User: How can an antibody grip a site where aromatic rings lie among acidic and polar side chains? It has to cover the rings without stranding charges or hydrogen-bonding groups.

The target is a bacterial type III effector: MPITTFINKVKTNQSVSFDDTMHIINEHYQYTPTTFSNGLGDNSVTNAAGSNEGSCKIFAFAQLNQLDQQHTLNLFGDFYHQDVLNDPDGNDHQNIRNFMQYGWEGIQFSETNSLRLK

The starting antibody Fv is: VH: QVQLQQSGPRLVRPSQTLSLTCAISGDSVTSKSAVWSWIRQSPSRGLEWLGRTFLRSKWNNDYAVSVKSRITVNPDTSRNQFTLQLNSVTPEDTALYYCARIPLLDPDTTPPPEFYWGQGTLVTVSS VL: QSALTQPASVSGSPGQSITISCTGTSSDDVGMNFVNWYQQHPDKAPKVLLYEVSKRLSGVSSRFSGSKSGNTASLTISGLQAEDQADYHCSSSTSSNTYVFGGGTKLTVL

The two are predicted to dock like this:
Amino acid sequence: MPITTFINKVKTNQSVSFDDTMHIINEHYQYTPTTFSNGLGDNSVTNAAGSNEGSCKIFAFAQLNQLDQQHTLNLFGDFYHQDVLNDPDGNDHQNIRNFMQYGWEGIQFSETNSLRLK
Amino acid sequence: QVQLQQSGPRLVRPSQTLSLTCAISGDSVTSKSAVWSWIRQSPSRGLEWLGRTFLRSKWNNDYAVSVKSRITVNPDTSRNQFTLQLNSVTPEDTALYYCARIPLLDPDTTPPPEFYWGQGTLVTVSS
Amino acid sequence: QSALTQPASVSGSPGQSITISCTGTSSDDVGMNFVNWYQQHPDKAPKVLLYEVSKRLSGVSSRFSGSKSGNTASLTISGLQAEDQADYHCSSSTSSNTYVFGGGTKLTVL
Repeated sequence: MPITTFINKVKTNQSVSFDDTMHIINEHYQYTPTTFSNGLGDNSVTNAAGSNEGSCKIFAFAQLNQLDQQHTLNLFGDFYHQDVLNDPDGNDHQNIRNFMQYGWEGIQFSETNSLRLK
Repeated sequence: QVQLQQSGPRLVRPSQTLSLTCAISGDSVTSKSAVWSWIRQSPSRGLEWLGRTFLRSKWNNDYAVSVKSRITVNPDTSRNQFTLQLNSVTPEDTALYYCARIPLLDPDTTPPPEFYWGQGTLVTVSS
Repeated sequence: QSALTQPASVSGSPGQSITISCTGTSSDDVGMNFVNWYQQHPDKAPKVLLYEVSKRLSGVSSRFSGSKSGNTASLTISGLQAEDQADYHCSSSTSSNTYVFGGGTKLTVL
């Protein structure tokens, strides 16, 4: 599937799975592990390069394609829609939970070009 | 190093419950990076995934459709193990049963993944 | 009955390359980006060779490679050796958080 077709699905609020998101990213991009932080103040979490690669890929992809906070959350599929939304007091999926609270202001990558088009 | 040690009966009569245990060393059953699974193998059906248990914010279970009405997979945190119960067995349930640690696939999993299998338990369902 | 279809058998001579296919059914929404490949010698548990289609686990020879095209994943073994004679399985996840295995492929090295 072309990137633009996938982005149009996301922007028109059509359902996508986490597997769909990973398929599009892995098919079209060369990934370089990158450190990034998520959240503001005392609740900020640092993700070391090579850890939490699914979140790293999603935030990098969504940033490159200028997706808003909600469209970016939808890229996580059922990890967001079920695991997080049905358990608001949970302590799993901290990158999703922080992004829900702080949005794009809380996302900082240590290097540009975590994803490069093939 | 993680090791999975299986135990349980090797002969079960039809209509009874098959119960197997998988003891874990080198890891905790409460690990949030692991999925604790049961898989079986027979000559006629090959490898067949049966079900899993894993901890996120709560304990979660998923079961294969073919056995969903008869299966239970439970963690036992006090003994650091997990169990399989398969009710109302028939000769079609005769198989080599494996427990396995499979890495949890989620957006915050760190490579490399760690897979471990138990030694296998051949269970015969026969009168 | 598997949602993943593999050939029943494949053969090759030492030094050749062979490919084993694993094809998902379109009706079951099987995720082909998360295909794992397993090697199983007689009387042994399966051993994971590849995960996520093409990623090798530590200690797995670079002679083993994986790829995907459309709804078909492929395991390629180059430089075939007698020790490669085994059963090979593929697996993937479903959209309902369950797992499926292919029917398995017996590789014979002649």

Expert: Comparing single mutations shows which side chains suit each part of that surface. All structures and binding effects discussed here are computed predictions rather than measurements. HC and LC mark the antibody's heavy and light chains, and numbering runs sequentially along each chain, with no antibody numbering scheme.

User: The first trial is LC G31R, in CDR-L1, where glycine only grazes target Asp19. What happens?

Expert: The modelled interface improves greatly, and this variant becomes the reference, the best design so far and the basis for further mutations. LC Arg31 forms salt bridges with target Asp19 and Asp20, hydrogen-bonds to Ser17 and rests against Asp19 and His23. A long side chain that donates hydrogen bonds plausibly suits this acidic stretch of helix. The pose also shifts, bringing HC Leu104 against target Phe79, so the gain may not be wholly local.

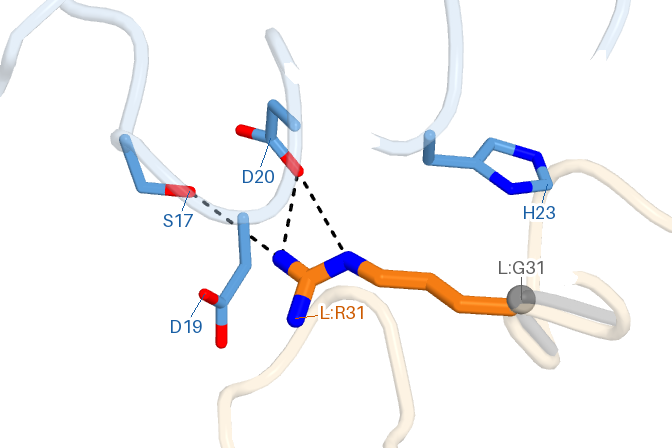
LC G31R near target Ser17, Asp19, Asp20 and His23, with the old binder laid onto the new pose, the old residue gray, the new one orange and the target's residues blue. Throughout, dashed lines are the polar contacts of just the one model drawn; only those that persist from model to model count as bonds in the text.

User: With arginine engaging target Ser17, Asp19, Asp20 and His23, what does LC R31V do?

Expert: It makes the modelled interface deteriorate sharply, so arginine stays. LC Val31 still touches target His23, but the salt bridges and the bond to Ser17 disappear. Valine is probably too short, and has no polar group to offer the aspartates.

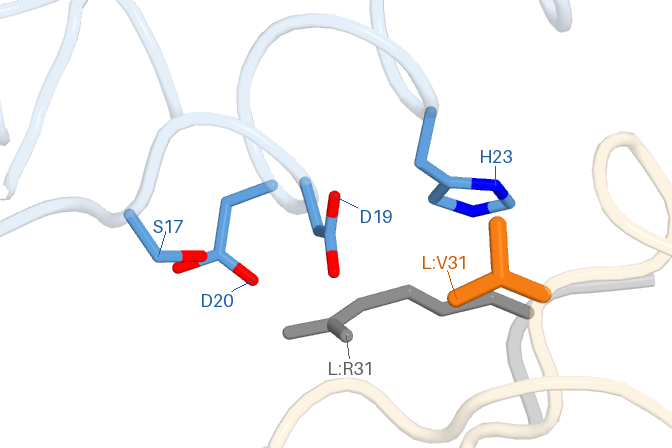
LC R31V beside target Ser17, Asp19, Asp20 and His23.

User: HC Lys32, in CDR-H1, makes only glancing contact with target Asp92. How does HC K32R fare?

Expert: The modelled interface is essentially unchanged, and the reference keeps lysine. HC Arg32 does form a salt bridge with target Asp92, while LC Asp28 loses a hydrogen bond to the backbone of target Met1. The new ion pair may only repay that loss and the cost of displacing water.

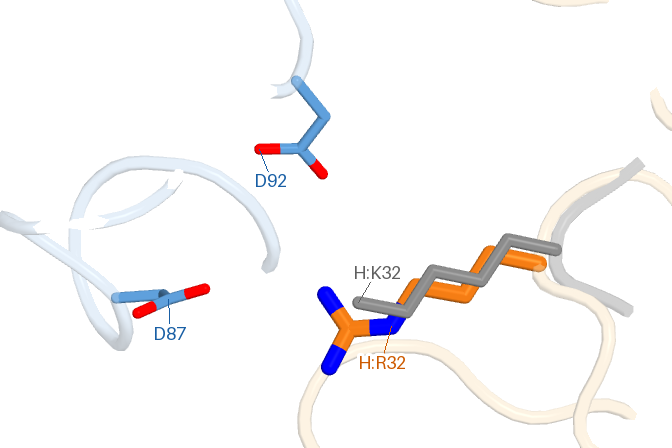
HC K32R with target Asp87 and Asp92.

User: In CDR-H2, HC Ser57 touches and hydrogen-bonds to target Gln82 and Asn86. What about HC S57Q?

Expert: The modelled interface holds about level, so serine remains. HC Gln57 lies against target Gln82, Asp83 and Asp87 and bonds to the backbone of Asn86. This looks like an even exchange of polar contacts.

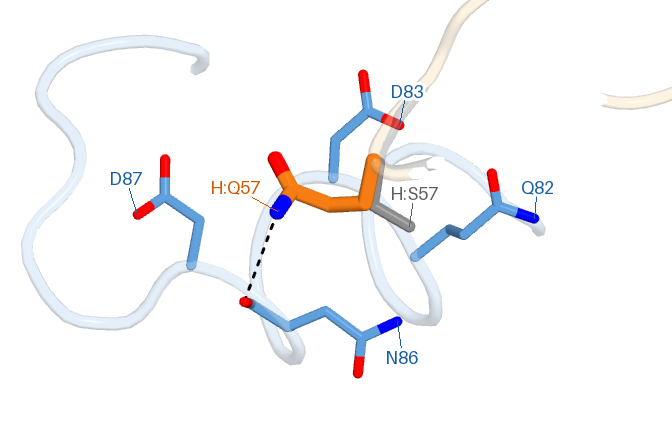
HC S57Q among target Gln82, Asp83, Asn86 and Asp87.

User: HC Pro107, in CDR-H3, nestles against target Phe18, Gly54, Phe76 and Phe79, with backbone-to-backbone hydrogen bonds to Gly54 and Ser55. What follows from HC P107K?

Expert: The modelled interface deteriorates severely, and the reference stands. The variant cannot be placed reliably on the target, so its contacts are unknown. A likely difficulty is that lysine brings a charge into an aromatic pocket while removing the ring that restrains the loop's backbone.

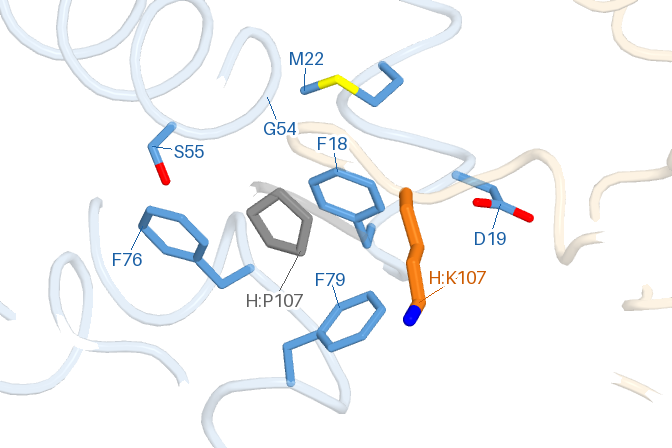
HC P107K laid onto the earlier design's pose, with target Phe18, Asp19, Met22, Gly54, Ser55, Phe76 and Phe79.

User: LC Met32, in CDR-L1, just brushes target His23. How does LC M32F turn out?

Expert: Here the modelled interface deteriorates, and methionine is kept. LC Phe32 has the same marginal contact with target His23. The bond from LC Asp28 to target Met1 is lost, but it also goes with HC K32R at no net cost, so the contacts do not explain this result.

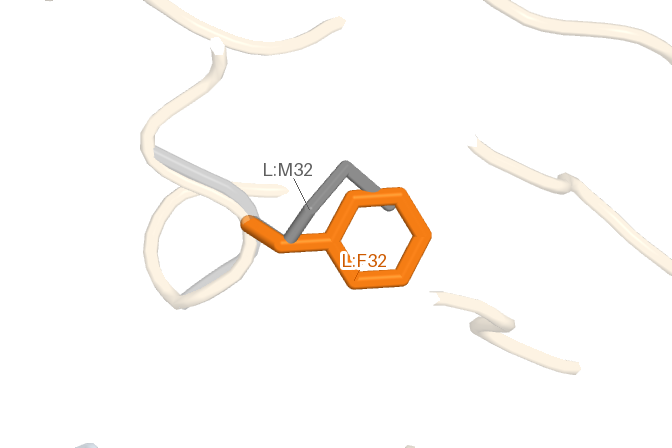
LC M32F, with no target residue close enough to be drawn.

User: Its neighbour LC Asn33 hydrogen-bonds to target Glu27 and to both the backbone and side chain of His23, and leans on Asn26. What does LC N33D bring?

Expert: The modelled interface improves, and the reference now carries LC G31R/N33D. LC Asp33 sits against target His23 and Asn26 and hydrogen-bonds to both. A better fit against this face of the helix may be responsible. The gain comes even though LC Arg31 lets go of target Ser17 and Asp19.

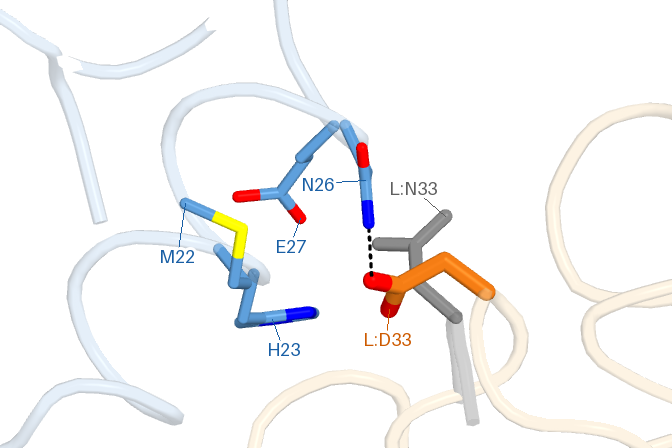
LC N33D beside target Met22, His23, Asn26 and Glu27.

User: In CDR-H3, HC Asp108 hydrogen-bonds to target Ser55 and Asn95 and contacts Asn52 and Asn95. What is the effect of HC D108M?

Expert: Compared with the new reference, the modelled interface deteriorates, so aspartate stays. HC Met108 lies against target Asp92 and His93 instead, without the original hydrogen bonds. Its thioether is presumably a poor substitute for a carboxylate among hydroxyl and amide donors.

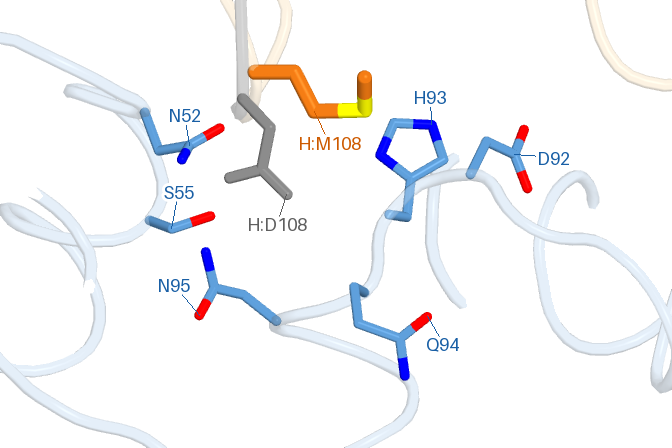
HC D108M with target Asn52, Ser55, Asp92, His93, Gln94 and Asn95.

User: HC P107V replaces the proline that sits among the target's phenylalanines and bonds to its backbone. How does that trial go?

Expert: The modelled interface deteriorates by a wide margin, and proline is retained. HC Val107 still meets target Phe18, Gly54, Phe76 and Phe79, and adds His93 and Ile96. However, the pose shifts, a backbone bond to target His93 replaces those to Gly54 and Ser55, and HC Arg56 loses its salt bridge to target Asp83. Hydrophobic contact alone seems insufficient without the loop shape that proline sets.

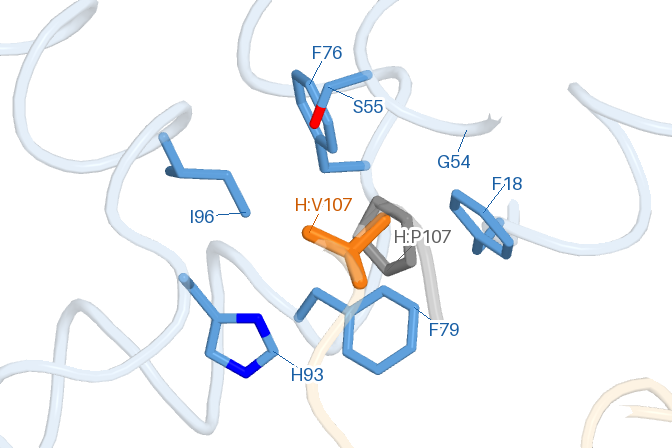
HC P107V among target Phe18, Gly54, Ser55, Phe76, Phe79, His93 and Ile96.

User: In the current reference, LC Arg31 lies along target Asp20 and His23, with a salt bridge to Asp20. What happens with LC R31S?

Expert: The modelled interface deteriorates, leaving the reference as it is. LC Ser31 touches only target Asp19. Although polar, serine probably lacks the reach to engage Asp20 and His23.

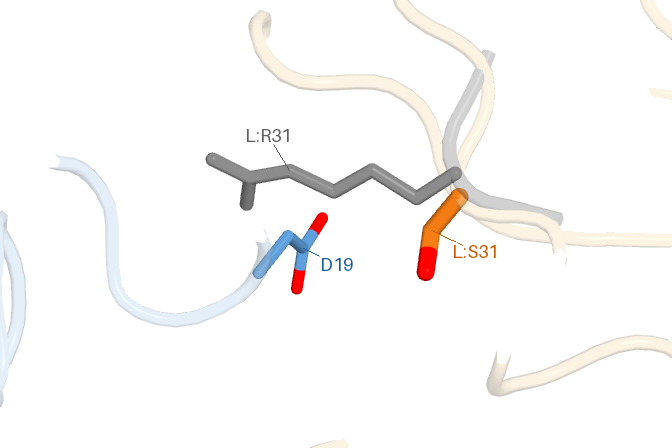
LC R31S near target Asp19, with the old binder laid onto the new pose.

User: And LC R31N, replacing that same arginine at target Asp20 and His23?

Expert: This time the modelled interface deteriorates steeply, and arginine again stays. LC Asn31 scarcely reaches target Asp19, and LC Asp33 loses its hydrogen bond to target Asn26. Short reach is again a plausible cause, though the contacts do not settle why asparagine fares worse than serine.

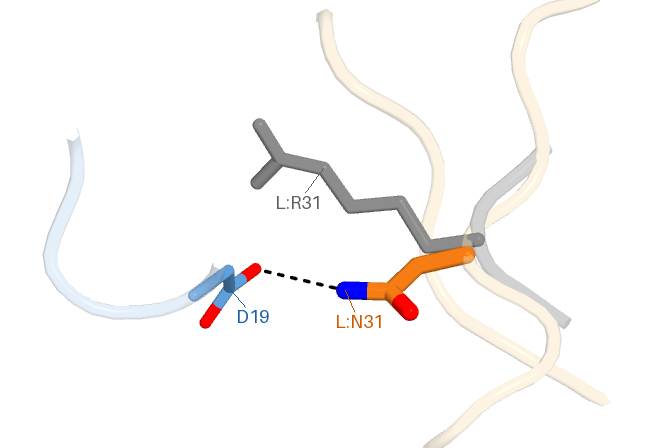
LC R31N near target Asp19, with the old binder laid onto the new pose.

User: Back in CDR-H3, proline rests against target Phe18, Phe76 and Phe79 and bonds to the backbone of Gly54 and Ser55. What comes of HC P107T?

Expert: With threonine the modelled interface deteriorates drastically, so the reference keeps proline. No dependable arrangement on the target emerges, which leaves the new contacts unknown. Charged, nonpolar and polar replacements all fare far worse at this position, suggesting that the proline ring itself matters, probably by shaping the loop to fit the pocket.

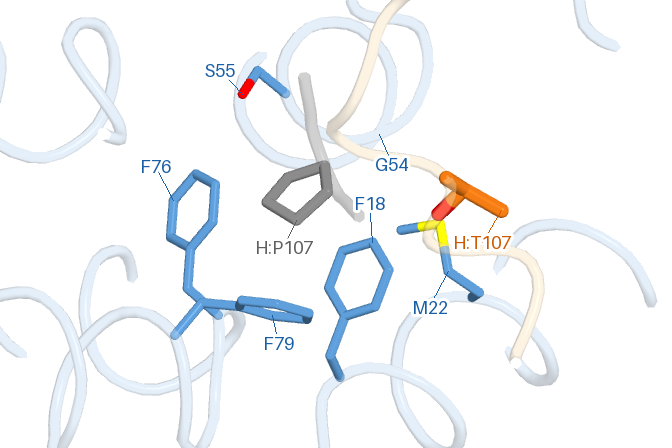
HC P107T laid onto the earlier design's pose, with target Phe18, Met22, Gly54, Ser55, Phe76 and Phe79.

User: What if LC R31Y puts tyrosine where arginine meets target Asp20 and His23?

Expert: There is no appreciable change in the modelled interface, so the reference keeps arginine. LC Tyr31 covers target Asp19, Asp20 and His23 and hydrogen-bonds to Asp20. Contacts elsewhere also change, but the result suggests that positive charge is optional here. What arginine and tyrosine share is the length to lie along His23 while donating a hydrogen bond to Asp20.

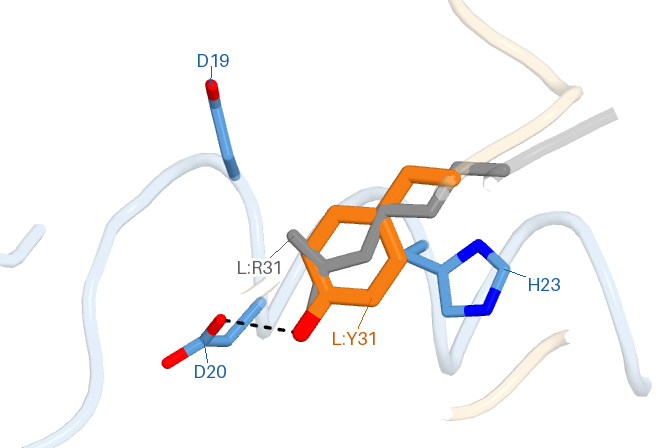
LC R31Y against target Asp19, Asp20 and His23.

User: LC Asp33 touches and hydrogen-bonds to target His23 and Asn26. Where does LC D33T lead?

Expert: The modelled interface stays much the same, and aspartate remains in the reference. LC Thr33 hydrogen-bonds to target His23 and rests against His23, Asn26 and Glu27, while LC Arg31 regains its salt bridge to target Asp19. Neither the negative charge nor the bond to Asn26 therefore appears essential, although the recovered salt bridge may be compensating.

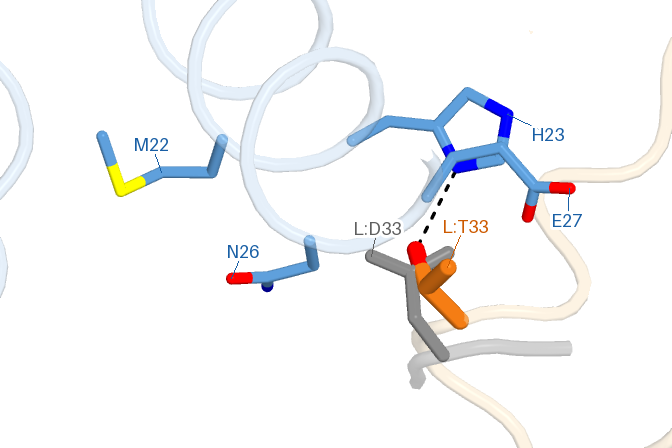
LC D33T beside target Met22, His23, Asn26 and Glu27.

User: Which design comes out best overall?

Expert: LC G31R/N33D, whose modelled interface improves greatly on the starting one and is predicted with confidence.

Its sequence is: VH: QVQLQQSGPRLVRPSQTLSLTCAISGDSVTSKSAVWSWIRQSPSRGLEWLGRTFLRSKWNNDYAVSVKSRITVNPDTSRNQFTLQLNSVTPEDTALYYCARIPLLDPDTTPPPEFYWGQGTLVTVSS VL: QSALTQPASVSGSPGQSITISCTGTSSDDVRMDFVNWYQQHPDKAPKVLLYEVSKRLSGVSSRFSGSKSGNTASLTISGLQAEDQADYHCSSSTSSNTYVFGGGTKLTVL

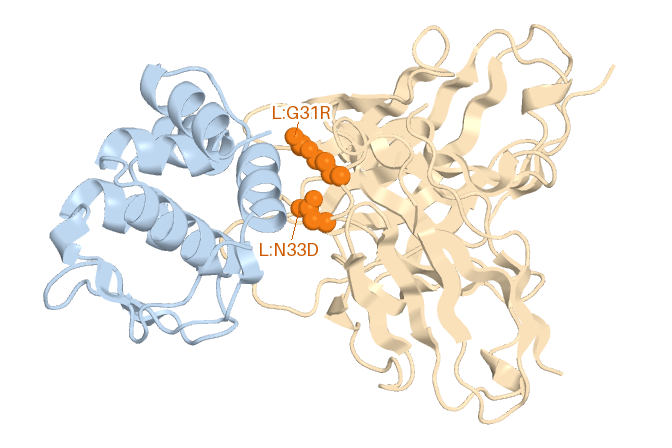
The whole final complex, with the target pale blue, the binder pale orange and the LC G31R/N33D side chains as orange spheres.

User: What does this target want from a binder?

Expert: The predictions favor a CDR-H3 that seats HC Pro107 among target Phe18, Phe76 and Phe79 and pairs its backbone with Gly54 and Ser55. HC Leu104 and Leu105 add nonpolar contact, while HC Asp108 accepts hydrogen bonds from target Ser55 and Asn95. Salt bridges from HC Arg56 to target Asp83 and from LC Lys55 to target Glu53 are present, but no trial tests them directly.

In CDR-L1, the predictions favor a long hydrogen-bond donor at LC position 31, arginine or tyrosine, that reaches target Asp20. LC position 33 suits aspartate or threonine against target His23 and Asn26.

They argue against replacing HC Pro107, putting methionine at HC position 108, shortening LC position 31 or placing phenylalanine at LC position 32. Larger polar side chains at HC positions 32 and 57 make new contacts with no predicted gain in binding.